Engineer: The binder covers a largely nonpolar surface on a heme-binding protein from Nocardioidaceae, where a helix lies beside an exposed strand edge.

The target sequence is: MGITLPQAMAVIQAGLHRAAERDVPSCFAIVDAGGNLLAFAAHEDAMLACRELAINKAYTSLSLRCPSGALDGAVQPGGPFFGLNTALGARPLVTFAGGRPLGTPVVAAIGVSGGTLEDDDDISAAVVDAYDALQADDGA

The starting 64-residue minibinder is: GKKFVFKIKQSPQKLRDADDDGNPGLYQVRMDVDIYEVDKDGDEKFKYKFLVLFLPKSLSDLHN

Predicted starting complex, target first:
Amino acid sequence: MGITLPQAMAVIQAGLHRAAERDVPSCFAIVDAGGNLLAFAAHEDAMLACRELAINKAYTSLSLRCPSGALDGAVQPGGPFFGLNTALGARPLVTFAGGRPLGTPVVAAIGVSGGTLEDDDDISAAVVDAYDALQADDGA
Amino acid sequence: GKKFVFKIKQSPQKLRDADDDGNPGLYQVRMDVDIYEVDKDGDEKFKYKFLVLFLPKSLSDLHN
């Protein structure tokens, strides 16, 4: 039931293609259903922080089964989940865009960092679209 | 839209040899991806280089 190596290779390449289209030197991470890093990609000039952010965005989306940006409003001062981003012990949640779950039901997650939040969201969506396309072909 | 050419070198990387005690070998896959943009004349211009690593999926394989 998990993402396979050929699937991970294909969807990462879709992400690289979209990052090149948007001219964003991005980092990518895919985590599997157990939260283990399965795939990592980094532009040679990517900022150091983007490597960690990509991994943590993927982890956040896997853990909460939603896009990482979905939490942004809820964690603001006055929001119903203010403080959630730091409440979990070992690993802070990233509550801004760039992370997305993979699969229905969720079997993995992608995280993207390197550009604006709009860039990161768009690029992560391209990875999701590639994964969904692979699943549709397998189900045919 | 823009056109791109990906030039990819895939390399298996042995992380651990199989041994005589029944422990299996362990591998990861490295991809070096060079991305070129193709202009209107068909010429390729280097654009991006990515290093991509695909890691073992099993948690037990990572925790030997």

Analyst: The binder's third strand pairs with that edge through backbone hydrogen bonds, while side chains from three strands cover the helix. Every structure and outcome here is computed, with no confirmation by experiment.

Engineer: How does Y48E, in the binder's third strand, stack up against the start?

Analyst: Far behind it in predicted binding. Tyr48 rests against the target's Ala20, Asp23 and His43, and hydrogen-bonds to Asp23 and the Val24 backbone. The glutamate design has no reliable placement. Losing the ring while bringing a negative charge near Asp23 may be responsible.

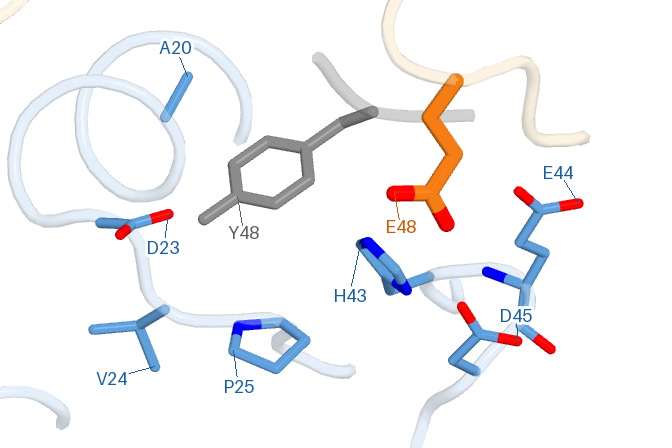
Y48E laid onto the earlier pose near target Ala20, Asp23 and His43, with the old side chain gray, the new one orange and target residues blue. The close-ups each come from a single predicted structure, whose polar contacts are dashed; a bond that most other predictions lack is treated as absent in the text.

Engineer: Which binds more tightly, the start or F6Y in the first strand?

Analyst: The start is predicted to. Phe6 lies against the target's Leu16 and His17, and with tyrosine the binder's position becomes uncertain. The added hydroxyl may be costly to bury there.

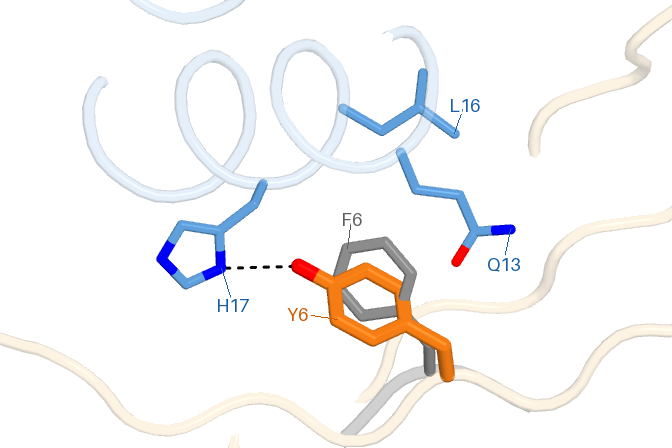
F6Y beside target Gln13, Leu16 and His17.

Engineer: How would you characterise M31Q, in the second strand?

Analyst: Favourable: predicted binding improves, making this the best design so far. Met31 presses against the target's Met9 and Gln13, whereas glutamine only grazes Met9. Binder Val29 takes over from Gln10 against that methionine, so the benefit may come from repacking.

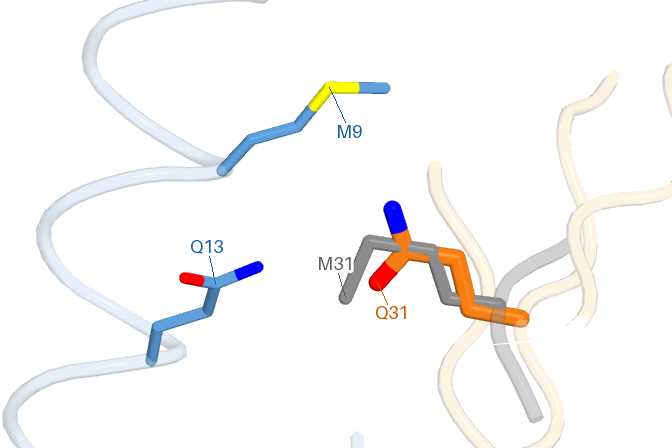
M31Q beside target Met9 and Gln13.

Engineer: With M31Q carried forward, what is the effect of I8N?

Analyst: Negative, as modelled. Either side chain at this first-strand position only brushes target Gln13. Binder Tyr48 loses its hydrogen bond to the target's Asp23 backbone, but the local contacts don't explain the decline.

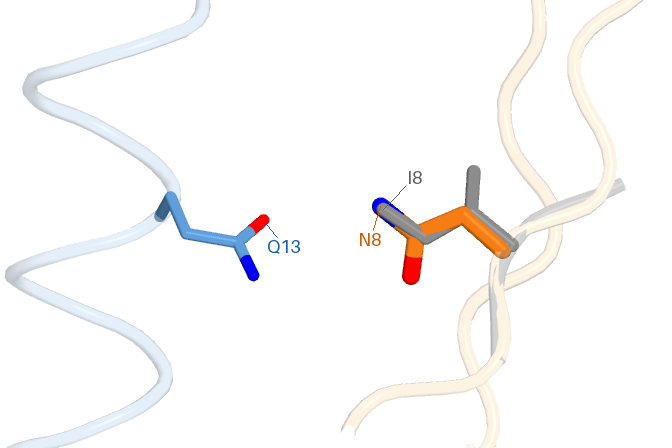
I8N beside target Gln13.

Engineer: Is L55F better, worse or the same as the best design so far?

Analyst: About the same in predicted binding, so leucine stays. Both third-strand residues contact the target's Leu37 and Leu38 and keep the backbone hydrogen bond to Leu38, which needs no particular side chain.

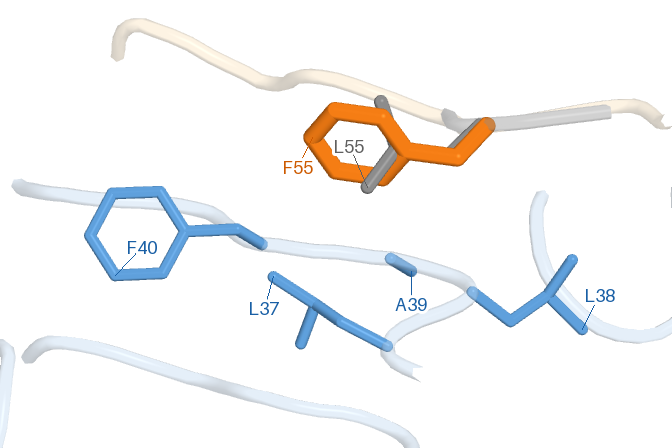
L55F beside target Leu37, Leu38, Ala39 and Phe40.

Engineer: Should I expect F4R, in the first strand, to change binding?

Analyst: Expect it to stay roughly intact, and the edit isn't kept. Phe4 covers the target's His17, Ala20 and Glu21. Arginine keeps the latter two and hydrogen-bonds to the Ala20 backbone. Binder Lys49 gains a bond to target Glu44, while binder Lys47 and Tyr48 lose polar links to target Asp23, so the changes may cancel.

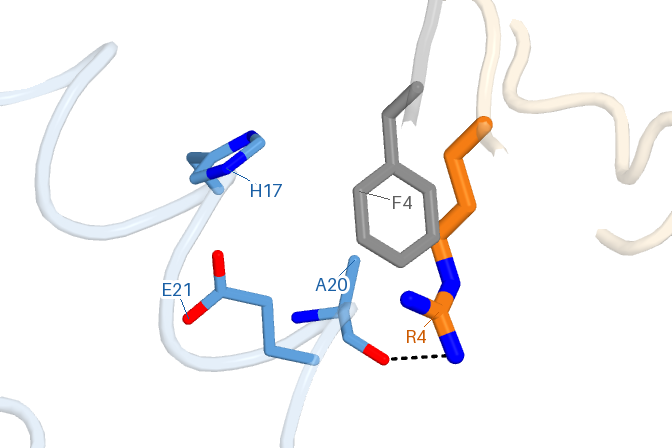
F4R beside target His17, Ala20 and Glu21.

Engineer: How does F54M compare with the best design so far?

Analyst: It is predicted to fall far behind. From the third strand, Phe54 nestles among the target's Leu5, Ala8, Met9, Ile12 and Ala39. Methionine leaves no dependable complex. It is also nonpolar, which suggests this pocket needs the breadth and rigidity of a ring.

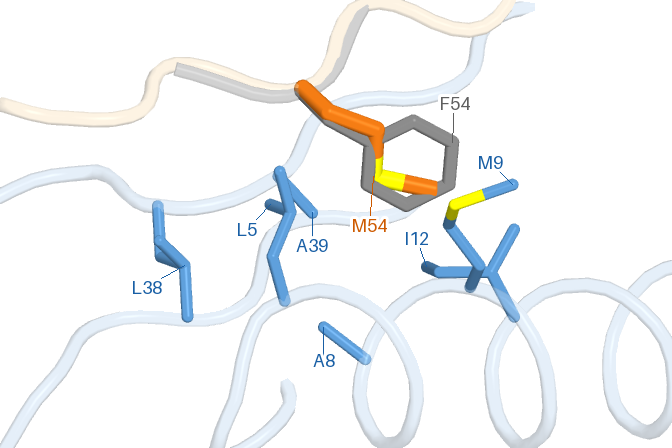
F54M among target Leu5, Ala8, Met9, Ile12 and Ala39.

Engineer: Combine Y48E, F50I and D61A. Does that design or the best so far bind more tightly?

Analyst: The best design so far, by a wide predicted margin. Besides the Tyr48 contacts, this removes the third-strand ring of Phe50 from the target's Leu16, Phe28, Ala42 and His43. Asp61, in the binder's helix, has no consistent contact to lose. The new arrangement is uncertain, and Y48E is damaging alone, so the other edits can't be judged.

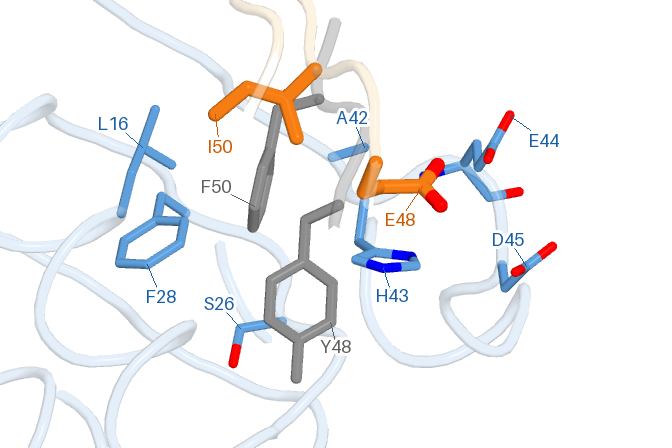
F50I and Y48E laid onto the earlier pose near target Leu16, Phe28, Ala42 and His43.

Engineer: Characterise the effect of K47W, in the third strand.

Analyst: Strongly unfavourable: modelled binding suffers. Lys47 forms a salt bridge with target Asp23, and the tryptophan design can't be placed with confidence. Lost charge pairing, added bulk or both could account for it.

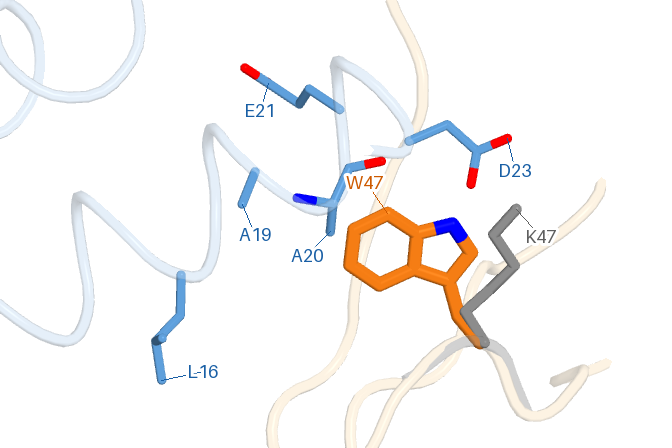
K47W laid onto the earlier pose near target Ala19, Ala20 and Asp23.

Engineer: What does K2N do?

Analyst: Positive, by prediction, and it is carried forward. Lys2, in a binder loop, skims target Glu21, while asparagine makes no lasting contact. Binder Asp61 now meets target Pro6, though that distant change offers no clear explanation.

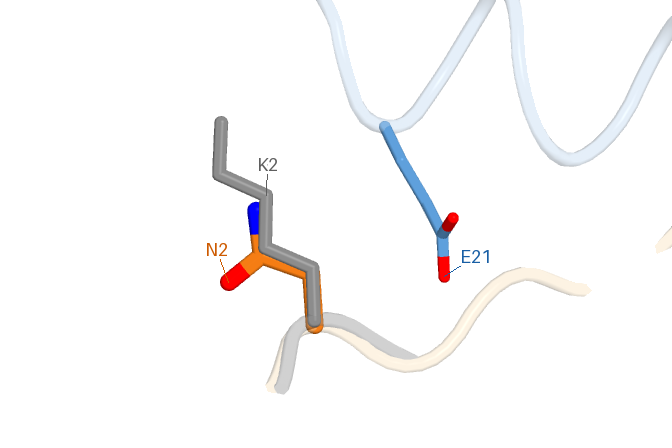
K2N beside target Glu21.

Engineer: Is adding P56F, in the third strand, better, worse or the same?

Analyst: Computed binding is about the same, so proline stays. Both residues lean on target Leu5. Elsewhere, binder Ile35 leaves target Leu16, and binder Tyr48 loses its bonds to the target backbone, possibly offsetting any benefit from the larger side chain.

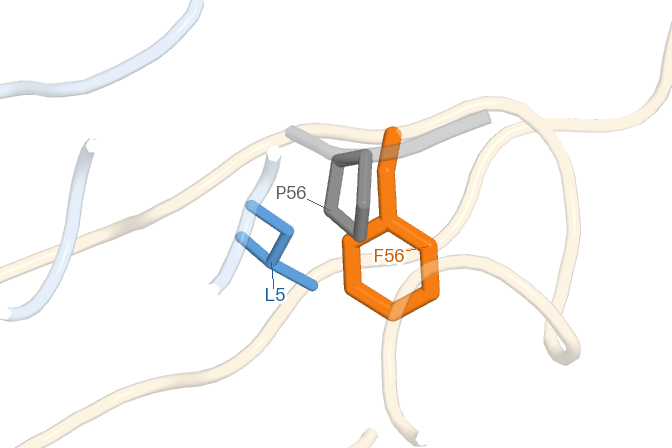
P56F beside target Leu5.

Engineer: Should I expect Y48A to leave binding intact?

Analyst: Expect a large change for the worse. Here Tyr48 spans the target's Ala20, Asp23, Val24, Pro25 and His43, with hydrogen bonds to Asp23 and Val24. Alanine yields no trustworthy placement, suggesting that this particular design depends on those contacts.

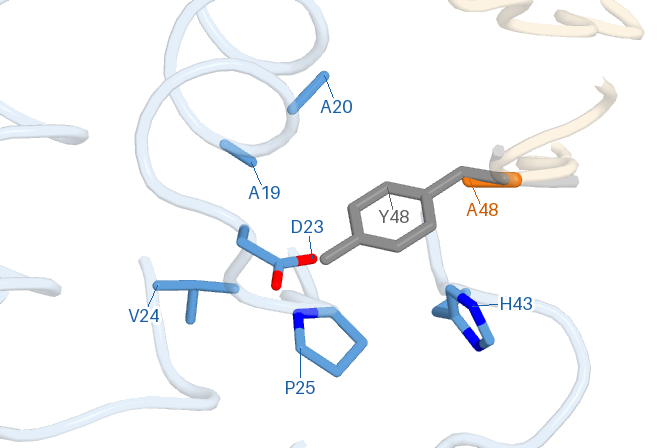
Y48A laid onto the earlier pose near target Asp23, Val24, Pro25 and His43.

Engineer: How does L53Q stack up against the best design so far?

Analyst: Behind it, as predicted. Both third-strand residues keep the backbone hydrogen bond with target Phe40, but binder Asp61 and Leu62 lose contact with target Pro6 and Leu5, respectively. Leucine may help position the binder's helix.

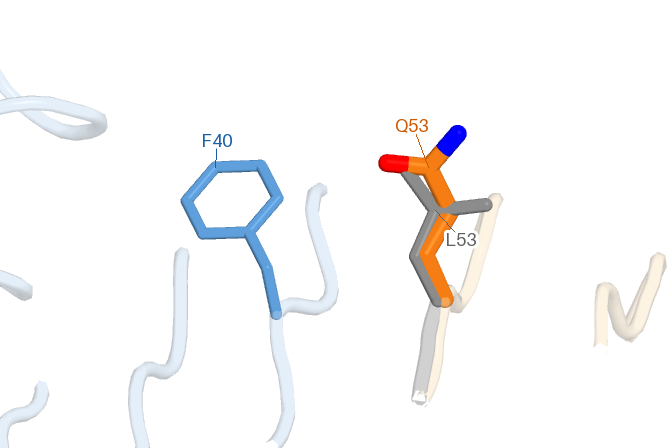
L53Q beside target Phe40.

Engineer: Take F4K, F6M and Q10F together, all in the first strand. Which design binds more tightly?

Analyst: The best so far is predicted to bind far more tightly. Lys4 drops the ring's contacts with target His17 and Glu21, hydrogen-bonds to the Ala20 backbone and pairs with Asp23, which loses its bridge to binder Lys47. Met6 still meets target Leu16 and His17, and Phe10, like glutamine, hardly reaches target Met9. Nearby packing also shifts. Losing two rings from the helix face may hurt, but no edit is isolated.

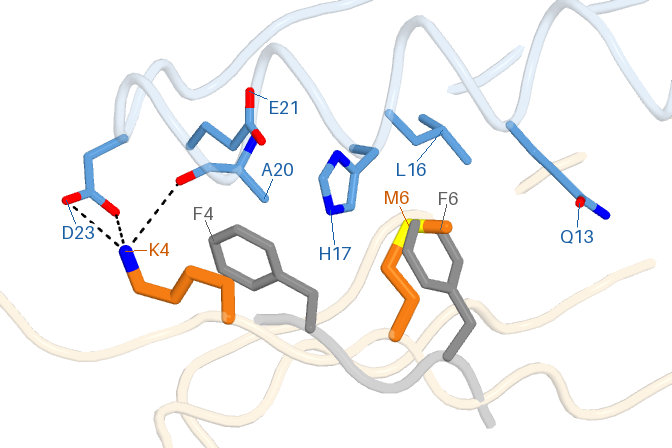
F4K and F6M beside target Leu16, His17, Ala20, Glu21 and Asp23.

Engineer: How would you characterise N2K, Y48A and P56F together?

Analyst: Favourable: predicted binding improves, and all three are kept. The restored Lys2 skims target Glu21, Ala48 retains only a faint touch on target His43, and Phe56 sits against target Leu5. Binder Ile35 gains target Ala20, while binder Asp61 leaves target Pro6. These contacts don't explain the gain. Since Y48A alone is very damaging and P56F alone is neutral, the edits appear to depend on one another.

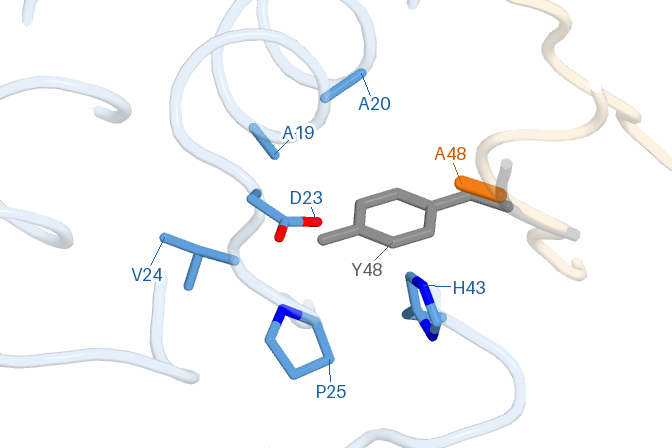
Y48A beside target Ala20, Asp23 and His43.

Engineer: On this new background, what is the effect of L55F?

Analyst: Neutral again, as computed, so leucine remains. Phenylalanine adds contact with target Leu37 and preserves the backbone bond to Leu38, without evident benefit.

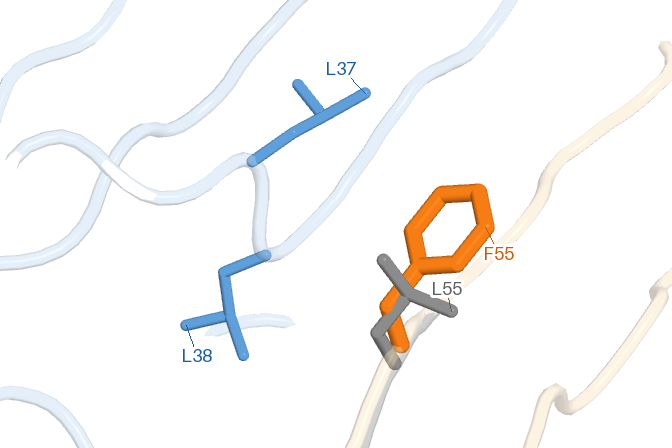
L55F beside target Leu37 and Leu38.

Engineer: Is P12V, in the first strand, better, worse or the same?

Analyst: Better in predicted binding, and it is kept. Neither residue holds a contact with the target. Valine suits strands and restores the backbone NH that proline lacks, so it may steady the binder's fold.

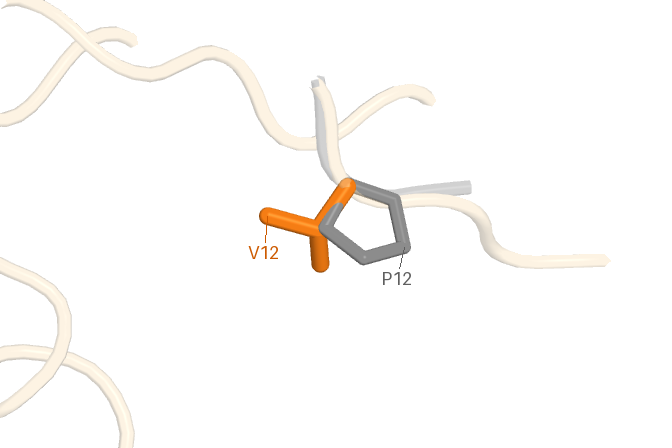
P12V, with no target residue close enough to be drawn.

Engineer: Which design is best overall?

Analyst: The one carrying P12V, M31Q, Y48A and P56F. It is predicted to bind far better than the start, with a confidently modelled interface.

Its sequence is: GKKFVFKIKQSVQKLRDADDDGNPGLYQVRQDVDIYEVDKDGDEKFKAKFLVLFLFKSLSDLHN

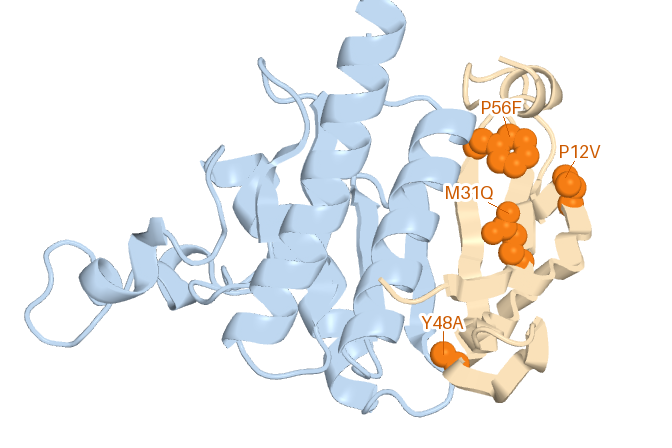
The whole final complex, with the target pale blue, the binder pale orange and side chains that differ from the start as orange spheres.

Engineer: What does this target want from a binder?

Analyst: The predictions favour a paired strand, with binder Lys49, Leu51, Leu53 and Leu55 bonding backbone to backbone with target Glu44, Ala42, Phe40 and Leu38. Nonpolar side chains fill in alongside: binder Phe54 in the pocket by target Ile12, binder Phe6, Val33, Ile35 and Phe50 around target Leu16, and binder Phe56 and Leu62 on target Leu5. Binder Lys47 supplies a positive charge for target Asp23.

On the binder, they also favour glutamine at 31 and valine at 12, and tolerate arginine at 4 or phenylalanine at 55. They disfavour tyrosine at 6, methionine at 54, tryptophan at 47 and the polar amides tried at 8 and 53. Position 48 depends on context: replacing its tyrosine alone is very costly, and alanine is favoured only in the designs that also carry Lys2 and Phe56.